The target is an acylglycerol kinase family protein from Lactobacillales.

Target sequence: MKKALLVVNPSSGGEQAQEYEKLAHQKLTTMFDEVVVLHTKKSGDAKNFTREAAVDRYHSVFVMGGDGTVNEGINGIAEQAHRPNFGFIPLGTVND

Starting binder: EEFEFDEELFEDEDFKDFDIEKKDDRVILRLKTDPELQAEVFVAKDIPIFFFQSAPESSPEDIDNFIRSLRRSYGSKKIAKIFKLVRR

Folding the sequences together gives this model.
């Protein structure tokens, strides 16, 4: 069974964040048998969420947010014996 | 939900750090300095999803460098046009 975690920082992405989460979730459900969605509430949550997914042997973890949230997600799986695959969905304004 | 690429939107000058391979339902971006590190890009309407299926063997630092390189490219007008090509 392919199980994925989608970690979302709801403070990222402004007014479009809920629509982006919906689109990402819909796409991931076409790729995986089960998709769990968790929202971060404070610094460190993304790291803890992806670490727990690695311990629970998830196939993949995906992080939706800015650079800090993505970095936390990477660090949560970094030292785990069973590392899930990693993906990300960038949120934020285009730098121009 | 068909994924379409305009080849002009993925010009090498805009993605200097990457080699680009177009497939039927995704694009593969390979980092030139570490070609074994690659991301598959899936587009859900306006949202790119980057997925590293070889990530278990890649270090966190390698993935972070990939993301930094991609962020330099992600802000280009050509990336924004790709996202709009899948809108109806």
């Amino acid at each position: 069974m392919k199980k994925a975690l989608l970690v979302v920082n709801p403070s990222s992405g402004g007014e479009q964040a809920q629509e982006y989460e919906k689109l990402a979730h819909q796409k991931l459900t076409t790729m995986f048998d089960e998709v769990v969605v968790l929202h971060t509430k404070k610094s460190g949550d993304a790291k803890n969420f992806t670490r727990e997914a690695a311990v629970d042997r998830y196939h993949s973890v995906f992080v939706m947010g800015g650079d800090g949230t993505v970095n936390e997600g990477i660090n949560g799986i970094a030292e785990q014996a069973h590392r899930p695959n990693f993906g990300f969905i960038p949120l934020g304004t285009v730098n121009d | 939900e068909e994924f379409e690429f305009d080849e002009e939107l993925f010009e090498d000058e805009d993605f200097k750090d990457f080699d680009i391979e177009k497939k039927d339902d995704r694009v593969i971006l390979r980092l030139k300095t570490d070609p074994e590190l690659q991301a598959e890009v899936f587009v859900a309407k306006d949202i790119p999803i980057f997925f590293f299926q070889s990530a278990p063997e890649s270090s966190p630092e390698d993935i972070d460098n990939f993301i930094r390189s991609l962020r330099r490219s992600y802000g280009s007008k050509k990336i924004a046009k790709i996202f709009k090509l899948v809108r109806r």

Every structure and outcome here is a computed prediction, and none rests on a binding measurement.

## Mutant 1: position 51

The substitution is F51->A, in strand 4 of the binder. In the starting design, our baseline, F51 rests against target residues M31, F32, S60, F62 and N85. The predicted effect on binding is an impairment.

The model cannot place this mutant on the target with confidence. Alanine keeps only a methyl group, which probably leaves this largely nonpolar patch uncovered.

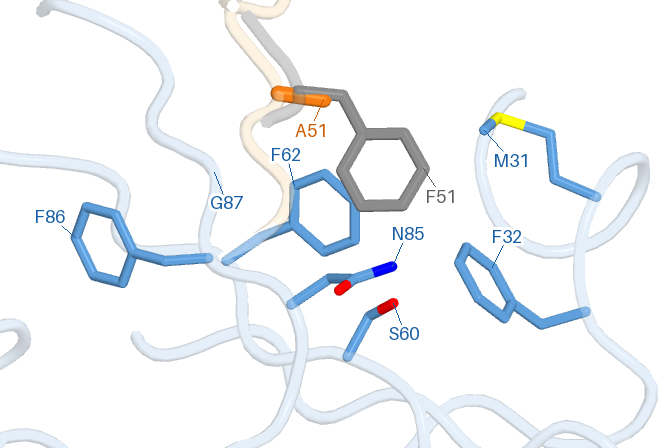
F51->A beside target M31, F32, S60, F62 and N85, with the old side chain gray, the new one orange and the target's residues blue. Each close-up shows one of several predicted models, with close polar atoms joined by dashes; the discussion ignores those that don't recur across predictions.

## Mutant 2: positions 44 and 50

In A44->F/F50->M, the binder's A44, in strand 3, starts against target K27. Its F50, in strand 4, forms a backbone-to-backbone hydrogen bond with target F88 and lies against F88 and P90. The predicted outcome is a loss of affinity.

No reliable binding mode emerges. A ring may crowd position 44, and methionine lacks the flat face that F50 offers, but we cannot separate these effects.

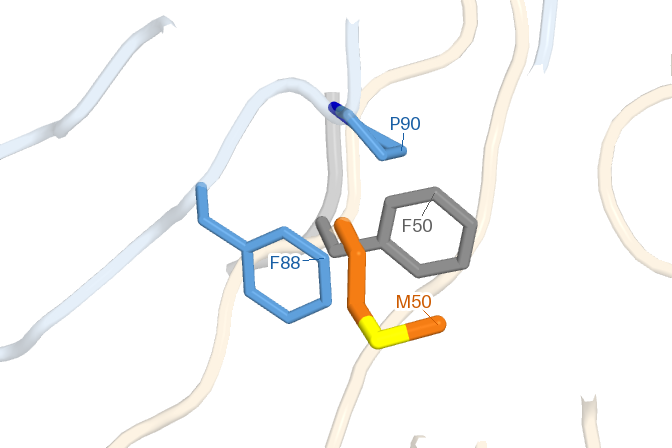
F50->M with target F88 and P90.

## Mutant 3: position 44

A44->M changes only the small residue touching target K27. This variant should bind less tightly than the baseline.

M44 touches target A24 instead. Binder I67 gains target I74, but I47 loses target L23 and F51 loses target M31. Since both larger residues tried at 44 appear in weaker designs, space there is probably limited.

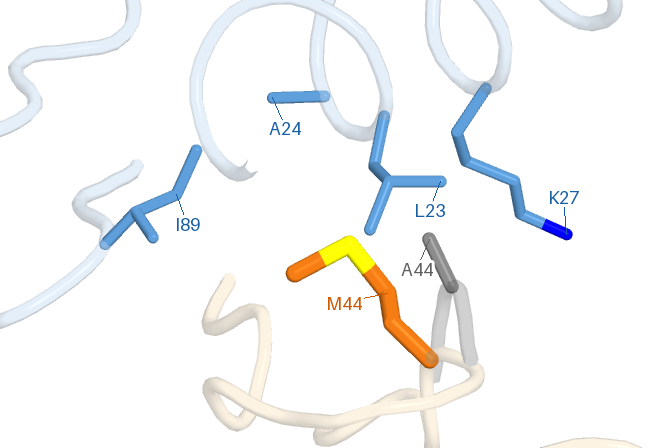
A44->M among target L23, A24, K27 and I89.

## Mutant 4: positions 42, 51, 53 and 67

Next comes F42->E/F51->Y/Q53->L/I67->E. Binder F42, in strand 3, covers target K27 and M31, and F51 occupies the patch around target F62. Loop residue Q53 grazes target N85, while I67, in helix 2, meets target F88. Predicted binding is greatly reduced.

The complex has no dependable geometry. The glutamates are plausible causes, since burying a charge against nonpolar side chains is costly, but no substitution is isolated.

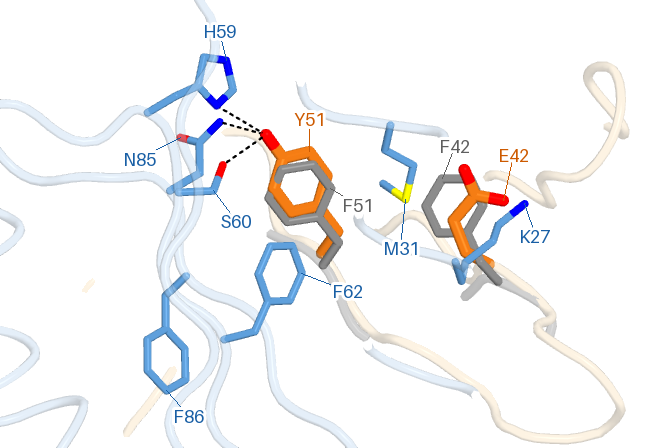
F51->Y and F42->E near target K27, M31, S60, F62 and N85.

## Mutant 5: positions 51 and 70

F51->V/L70->N replaces the binder's ring at the target F62 patch and a helix 2 leucine that skims target F88. Relative to the baseline, the pair is predicted to disfavor complex formation.

V51 retains only target F62, and N70 makes no lasting contact. Binder I67 moves from target F88 to I74. Valine may be too short for this patch, though the polar residue at 70 could also contribute.

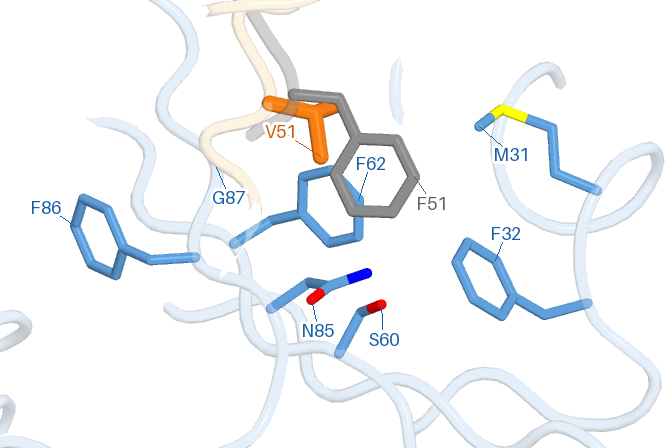
F51->V with target M31, F32, S60, F62 and N85.

## Mutant 6: positions 50 and 75

In F50->Y/G75->P, binder F50 starts against target F88 and P90, and G75, in helix 2, brushes target V94 and D96. Modelled affinity decreases.

Y50 preserves the backbone hydrogen bond and both ring contacts, while P75 has no stable partner. The binder shifts: its Y74 gains target F88, but P48, P60 and I67 lose target P90, A78 and F88, respectively. Proline is the likelier cause, because it lacks the amide hydrogen a helix uses.

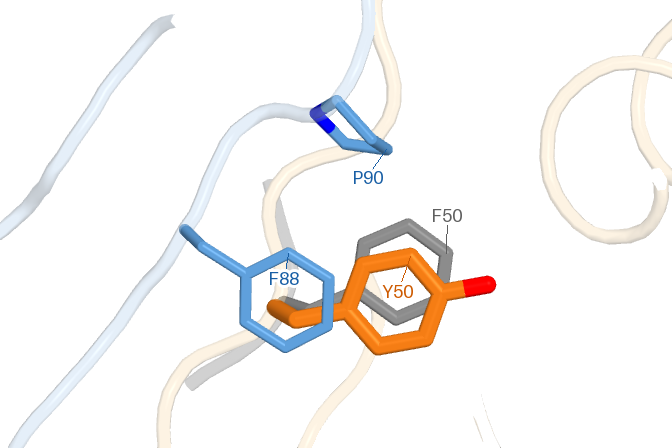
F50->Y alongside target F88 and P90.

## Mutant 7: positions 50 and 51

F50->I/F51->M removes neighboring binder rings, one facing target F88 and P90, the other the patch around target F62. The prediction is a probable impairment.

The binder repositions. I50 keeps its hydrogen bond and contact with target F88 but loses P90, and M51 touches only target F62. Binder I67 trades target F88 for I74. Both new residues are hydrophobic, so shape probably matters as well as nonpolar character.

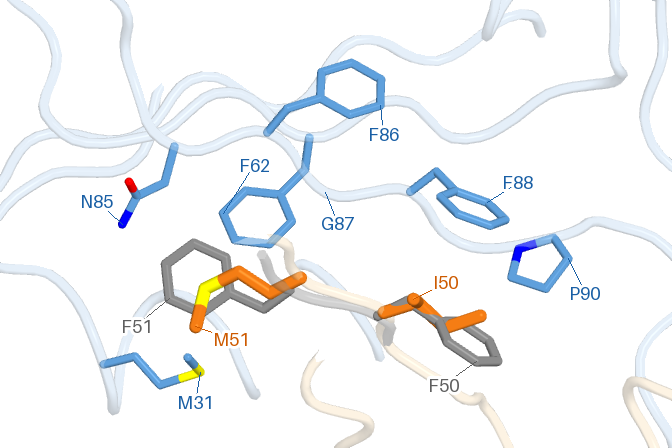
F51->M and F50->I with target F62, N85, F88 and P90.

## Mutant 8: position 50

F50->V alters only the binder residue lying over target F88 and P90. We expect a loss of affinity.

The model finds no convincing placement. Valine generally suits strands and can make the same backbone hydrogen bonds, so the missing ring is the likely explanation. Methionine and isoleucine here also belong to weaker designs.

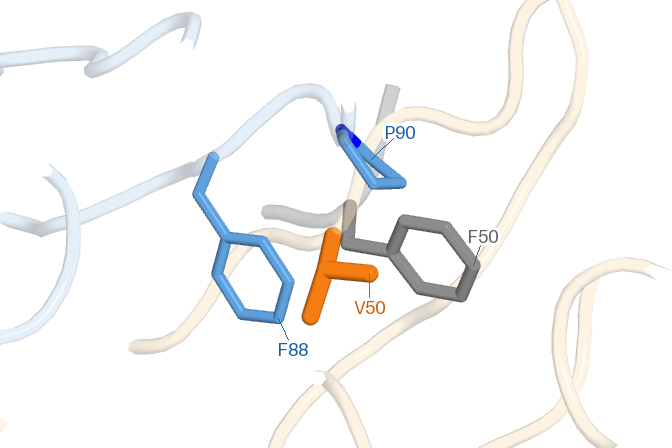
F50->V next to target F88 and P90.

## Mutant 9: positions 42, 49, 52 and 70

The substitutions are F42->Y/I49->R/F52->K/L70->W. Binder F42 contacts target K27 and M31, and L70 lightly touches target F88. In strand 4, I49 nestles among target K27, F62 and I89, while F52 bonds backbone to backbone with target F86 and lies against F86 and F88. This variant should bind far less tightly than the baseline.

Its position on the target is uncertain. Arginine and lysine bring positive charges to hydrophobic sites, one already beside target K27. That probably hurts, although the larger rings may share the blame.

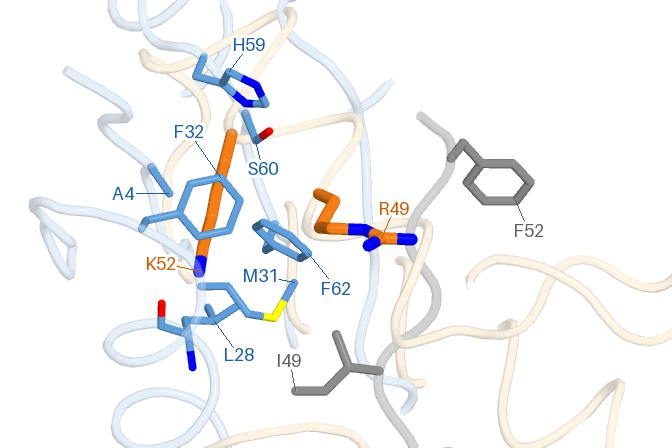
I49->R and F52->K, laid onto the baseline's pose, with target L28, M31, F32, S60 and F62.

## Mutant 10: position 49

I49->V removes one carbon from the binder side chain between target K27, F62 and I89. Predicted binding is reduced.

Even this conservative change leaves no trustworthy binding mode. We infer that the site needs isoleucine's full reach. The starting design remains the baseline.

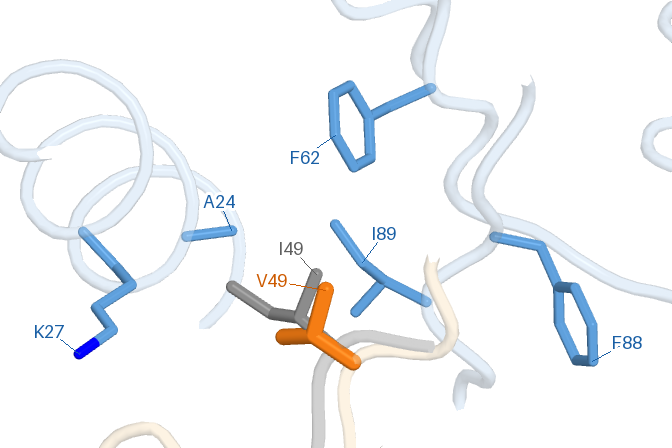
I49->V amid target A24, K27, F62, F88 and I89.

## Mutant 11: positions 48 and 54

In P48->V/S54->V, binder P48, in strand 4, touches target P90, while loop residue S54 has no consistent target contact. The pair is predicted to favor complex formation and becomes the new baseline.

V48 only grazes target F88, I89 and P90, whereas V54 settles against target R83. As the binder shifts, Q53 gains target N85, I67 gains target I74, and R71 hydrogen-bonds to the backbone of target D67, though F51 loses target M31. Valine may regularize the strand at 48 or add useful packing at 54; neither is tested alone.

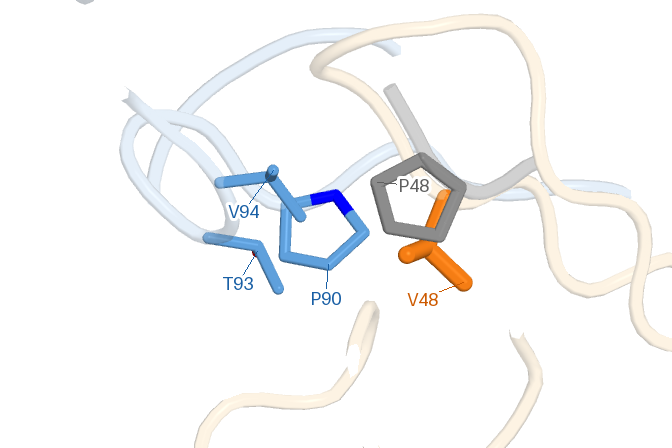
P48->V near target P90, T93 and V94.

## Mutant 12: position 67

I67->V shortens a binder helix residue that now contacts target I74, F86 and F88. Modelled affinity is about maintained, and the baseline stays.

V67 keeps target I74 and F88 but loses F86. Binder I63 gains target A78, while binder R71 loses a hydrogen bond to target N71. These changes may offset each other. The trimming that hurts the prediction at 49 is tolerated here.

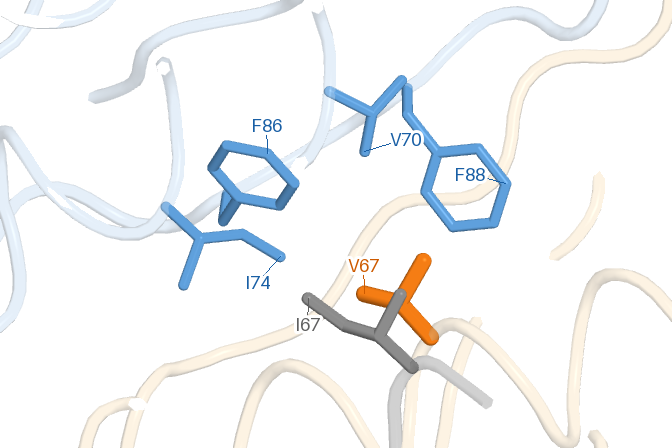
I67->V with target V70, I74, F86 and F88.

## Mutant 13: positions 51 and 54

In F51->H/V54->A, binder F51 starts against target F32, S60, F62, N85 and F86, and V54 against target R83. For predicted binding, the result is probably a wash, so neither is kept.

H51 touches target F62 and hydrogen-bonds to S60. A54 loses its contact, binder Q53 leaves target N85, and A55 and S58 lose backbone hydrogen bonds to target R83. Binder D64, however, forms a salt bridge with R83. The new polar interactions may compensate for the losses.

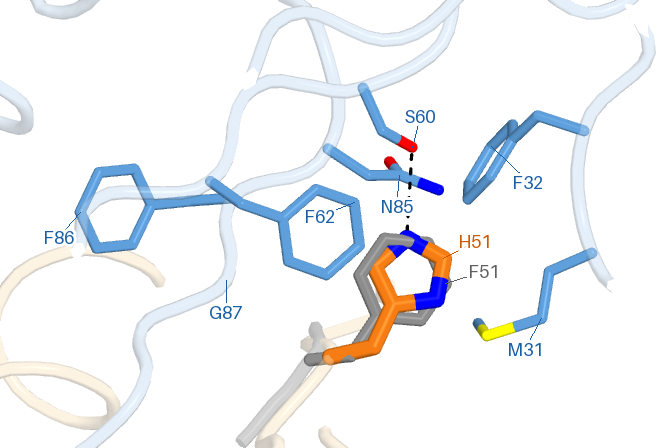
F51->H surrounded by target M31, F32, S60, F62, N85 and F86.

## Mutant 14: position 60

P60->K replaces a binder helix 2 residue with no persistent target contact in the baseline. The predicted outcome is a gain of affinity, and this mutant becomes the baseline.

K60 hydrogen-bonds to target N75 and lies against A78, while binder R71 loses target V70. Lysine probably suits this site because its long nonpolar stem can cover alanine while its amino group reaches asparagine.

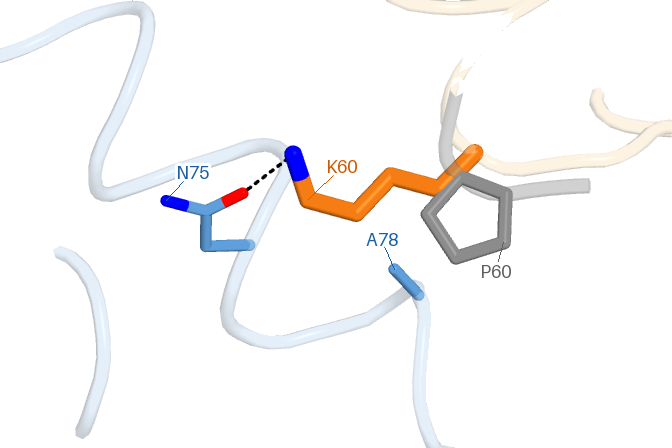
P60->K with target N75 and A78.

## Mutant 15: position 52

F52->M changes the binder residue that pairs with the backbone of target F86 and contacts the F86 and F88 rings. This variant should bind less tightly than the baseline.

M52 keeps both interactions with F86 but loses F88. Binder F51, R71 and Y74 lose contact with target F32, D67 and P90, respectively, although V54 gains a backbone hydrogen bond to target N85 and I79 reaches target P90. A broad ring probably bridges the target's phenylalanines better than a flexible chain.

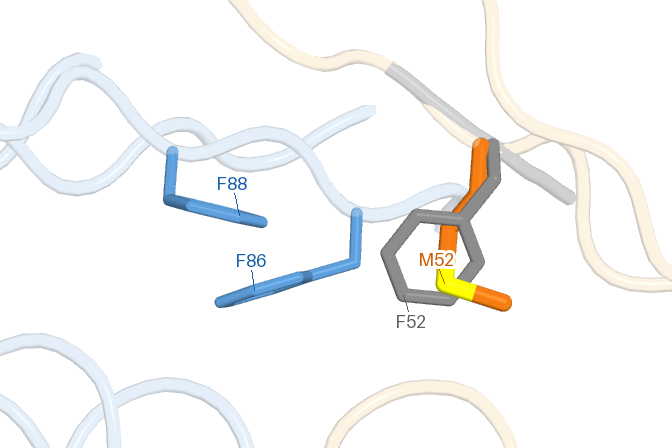
F52->M beside target F86 and F88.

## Mutant 16: positions 42, 51, 60 and 71

Consider F42->L/F51->Y/K60->Q/R71->K. Binder F42 covers target K27 and M31, F51 fills the target F62 patch, and K60 meets target N75 and A78. R71, in helix 2, touches target D67 and F88 and forms a salt bridge with D67. Predicted binding is essentially unchanged, and the baseline stays.

L42 keeps only target M31. Y51 exchanges target F32 for M31 and adds hydrogen bonds to S60 and N85. Q60 keeps the bond to target N75 but loses A78, and K71 preserves the salt bridge and F88 contact. New hydrogen bonds may balance lost packing. Tyrosine's fit here suggests that mutant 4 suffers mainly from its other substitutions.

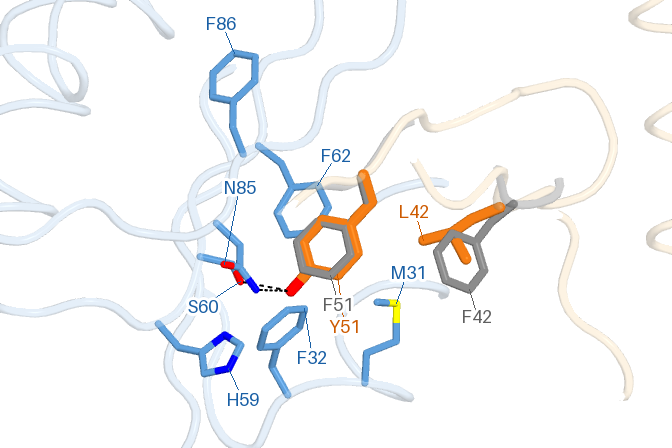
F51->Y and F42->L with target M31, F32, S60, F62 and N85.

## Mutant 17: positions 50, 51, 64 and 67

In F50->Y/F51->L/D64->K/I67->V, binder F50 starts on target F88 and P90, and F51 in the target F62 patch. In helix 2, D64 skims target I74, while I67 contacts target I74, F86 and F88. The combination is predicted to favor complex formation and is carried forward.

Y50 and V67 preserve their predecessors' contacts, and L51 keeps target F62 and N85. K64 lies along target I74 and hydrogen-bonds to N75, while binder K60 loses its own bond to N75. Binder I63 gains target A78. K64 is a plausible source of the gain, especially as I67->V alone is neutral, but it is not isolated.

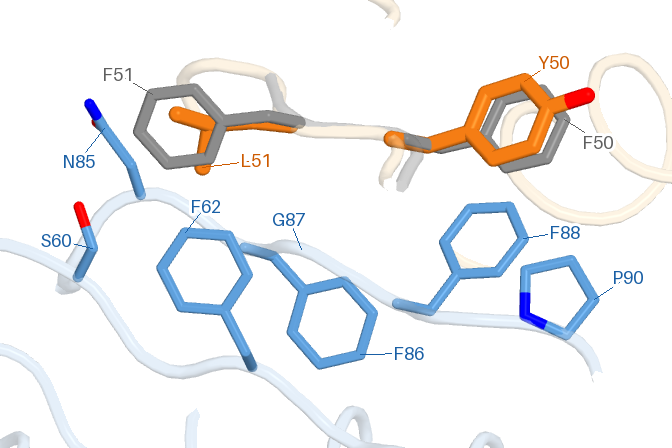
F51->L and F50->Y with target S60, F62, N85, F86, F88 and P90.

## The resulting design

Mutant 17 is the best design overall, with a confidently modelled interface and much better predicted binding than the start. It carries P48->V/F50->Y/F51->L/S54->V/P60->K/D64->K/I67->V.

Final binder: EEFEFDEELFEDEDFKDFDIEKKDDRVILRLKTDPELQAEVFVAKDIVIYLFQVAPESSKEDIKNFVRSLRRSYGSKKIAKIFKLVRR

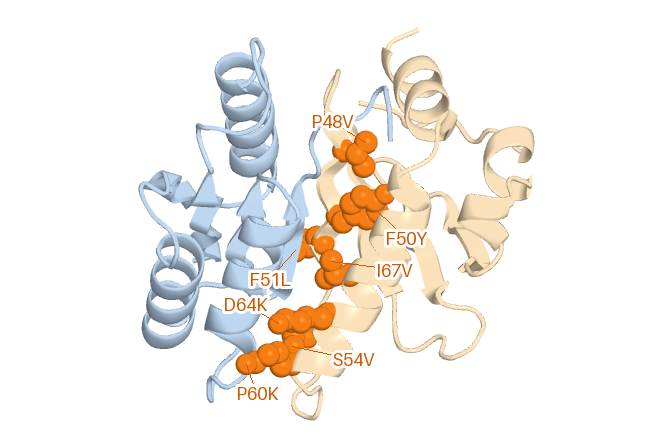
The final complex, with the target pale blue, the binder pale orange and side chains that differ from the start as orange spheres.

## What the predictions favor

The center of the interface is binder strand 4, whose residues 50 and 52 pair with the backbone of target F88 and F86. The predictions favor isoleucine at 49, phenylalanine or tyrosine at 50, and phenylalanine at 52. Position 51, facing target F62, is more permissive: phenylalanine, leucine, tyrosine and histidine all appear in designs that hold or improve predicted binding, whereas alanine, valine and methionine appear only in weaker ones.

Around this strand, the models favor a hydrophobic residue at binder 42 against target M31, a small one at 44, and valines at 48 and 54, introduced together. Helix 2 is suited by isoleucine or valine at 67, a positive charge at 71 for target D67, and lysines at 60 and 64 near target I74, N75 and A78, with firmer evidence for 60.

The predictions argue against enlarging binder residue 44, shortening 49 or removing the rings at 50 and 52. Less certainly, since these changes come only in combinations, they disfavor charges at 42, 49, 52 and 67 and proline at 75.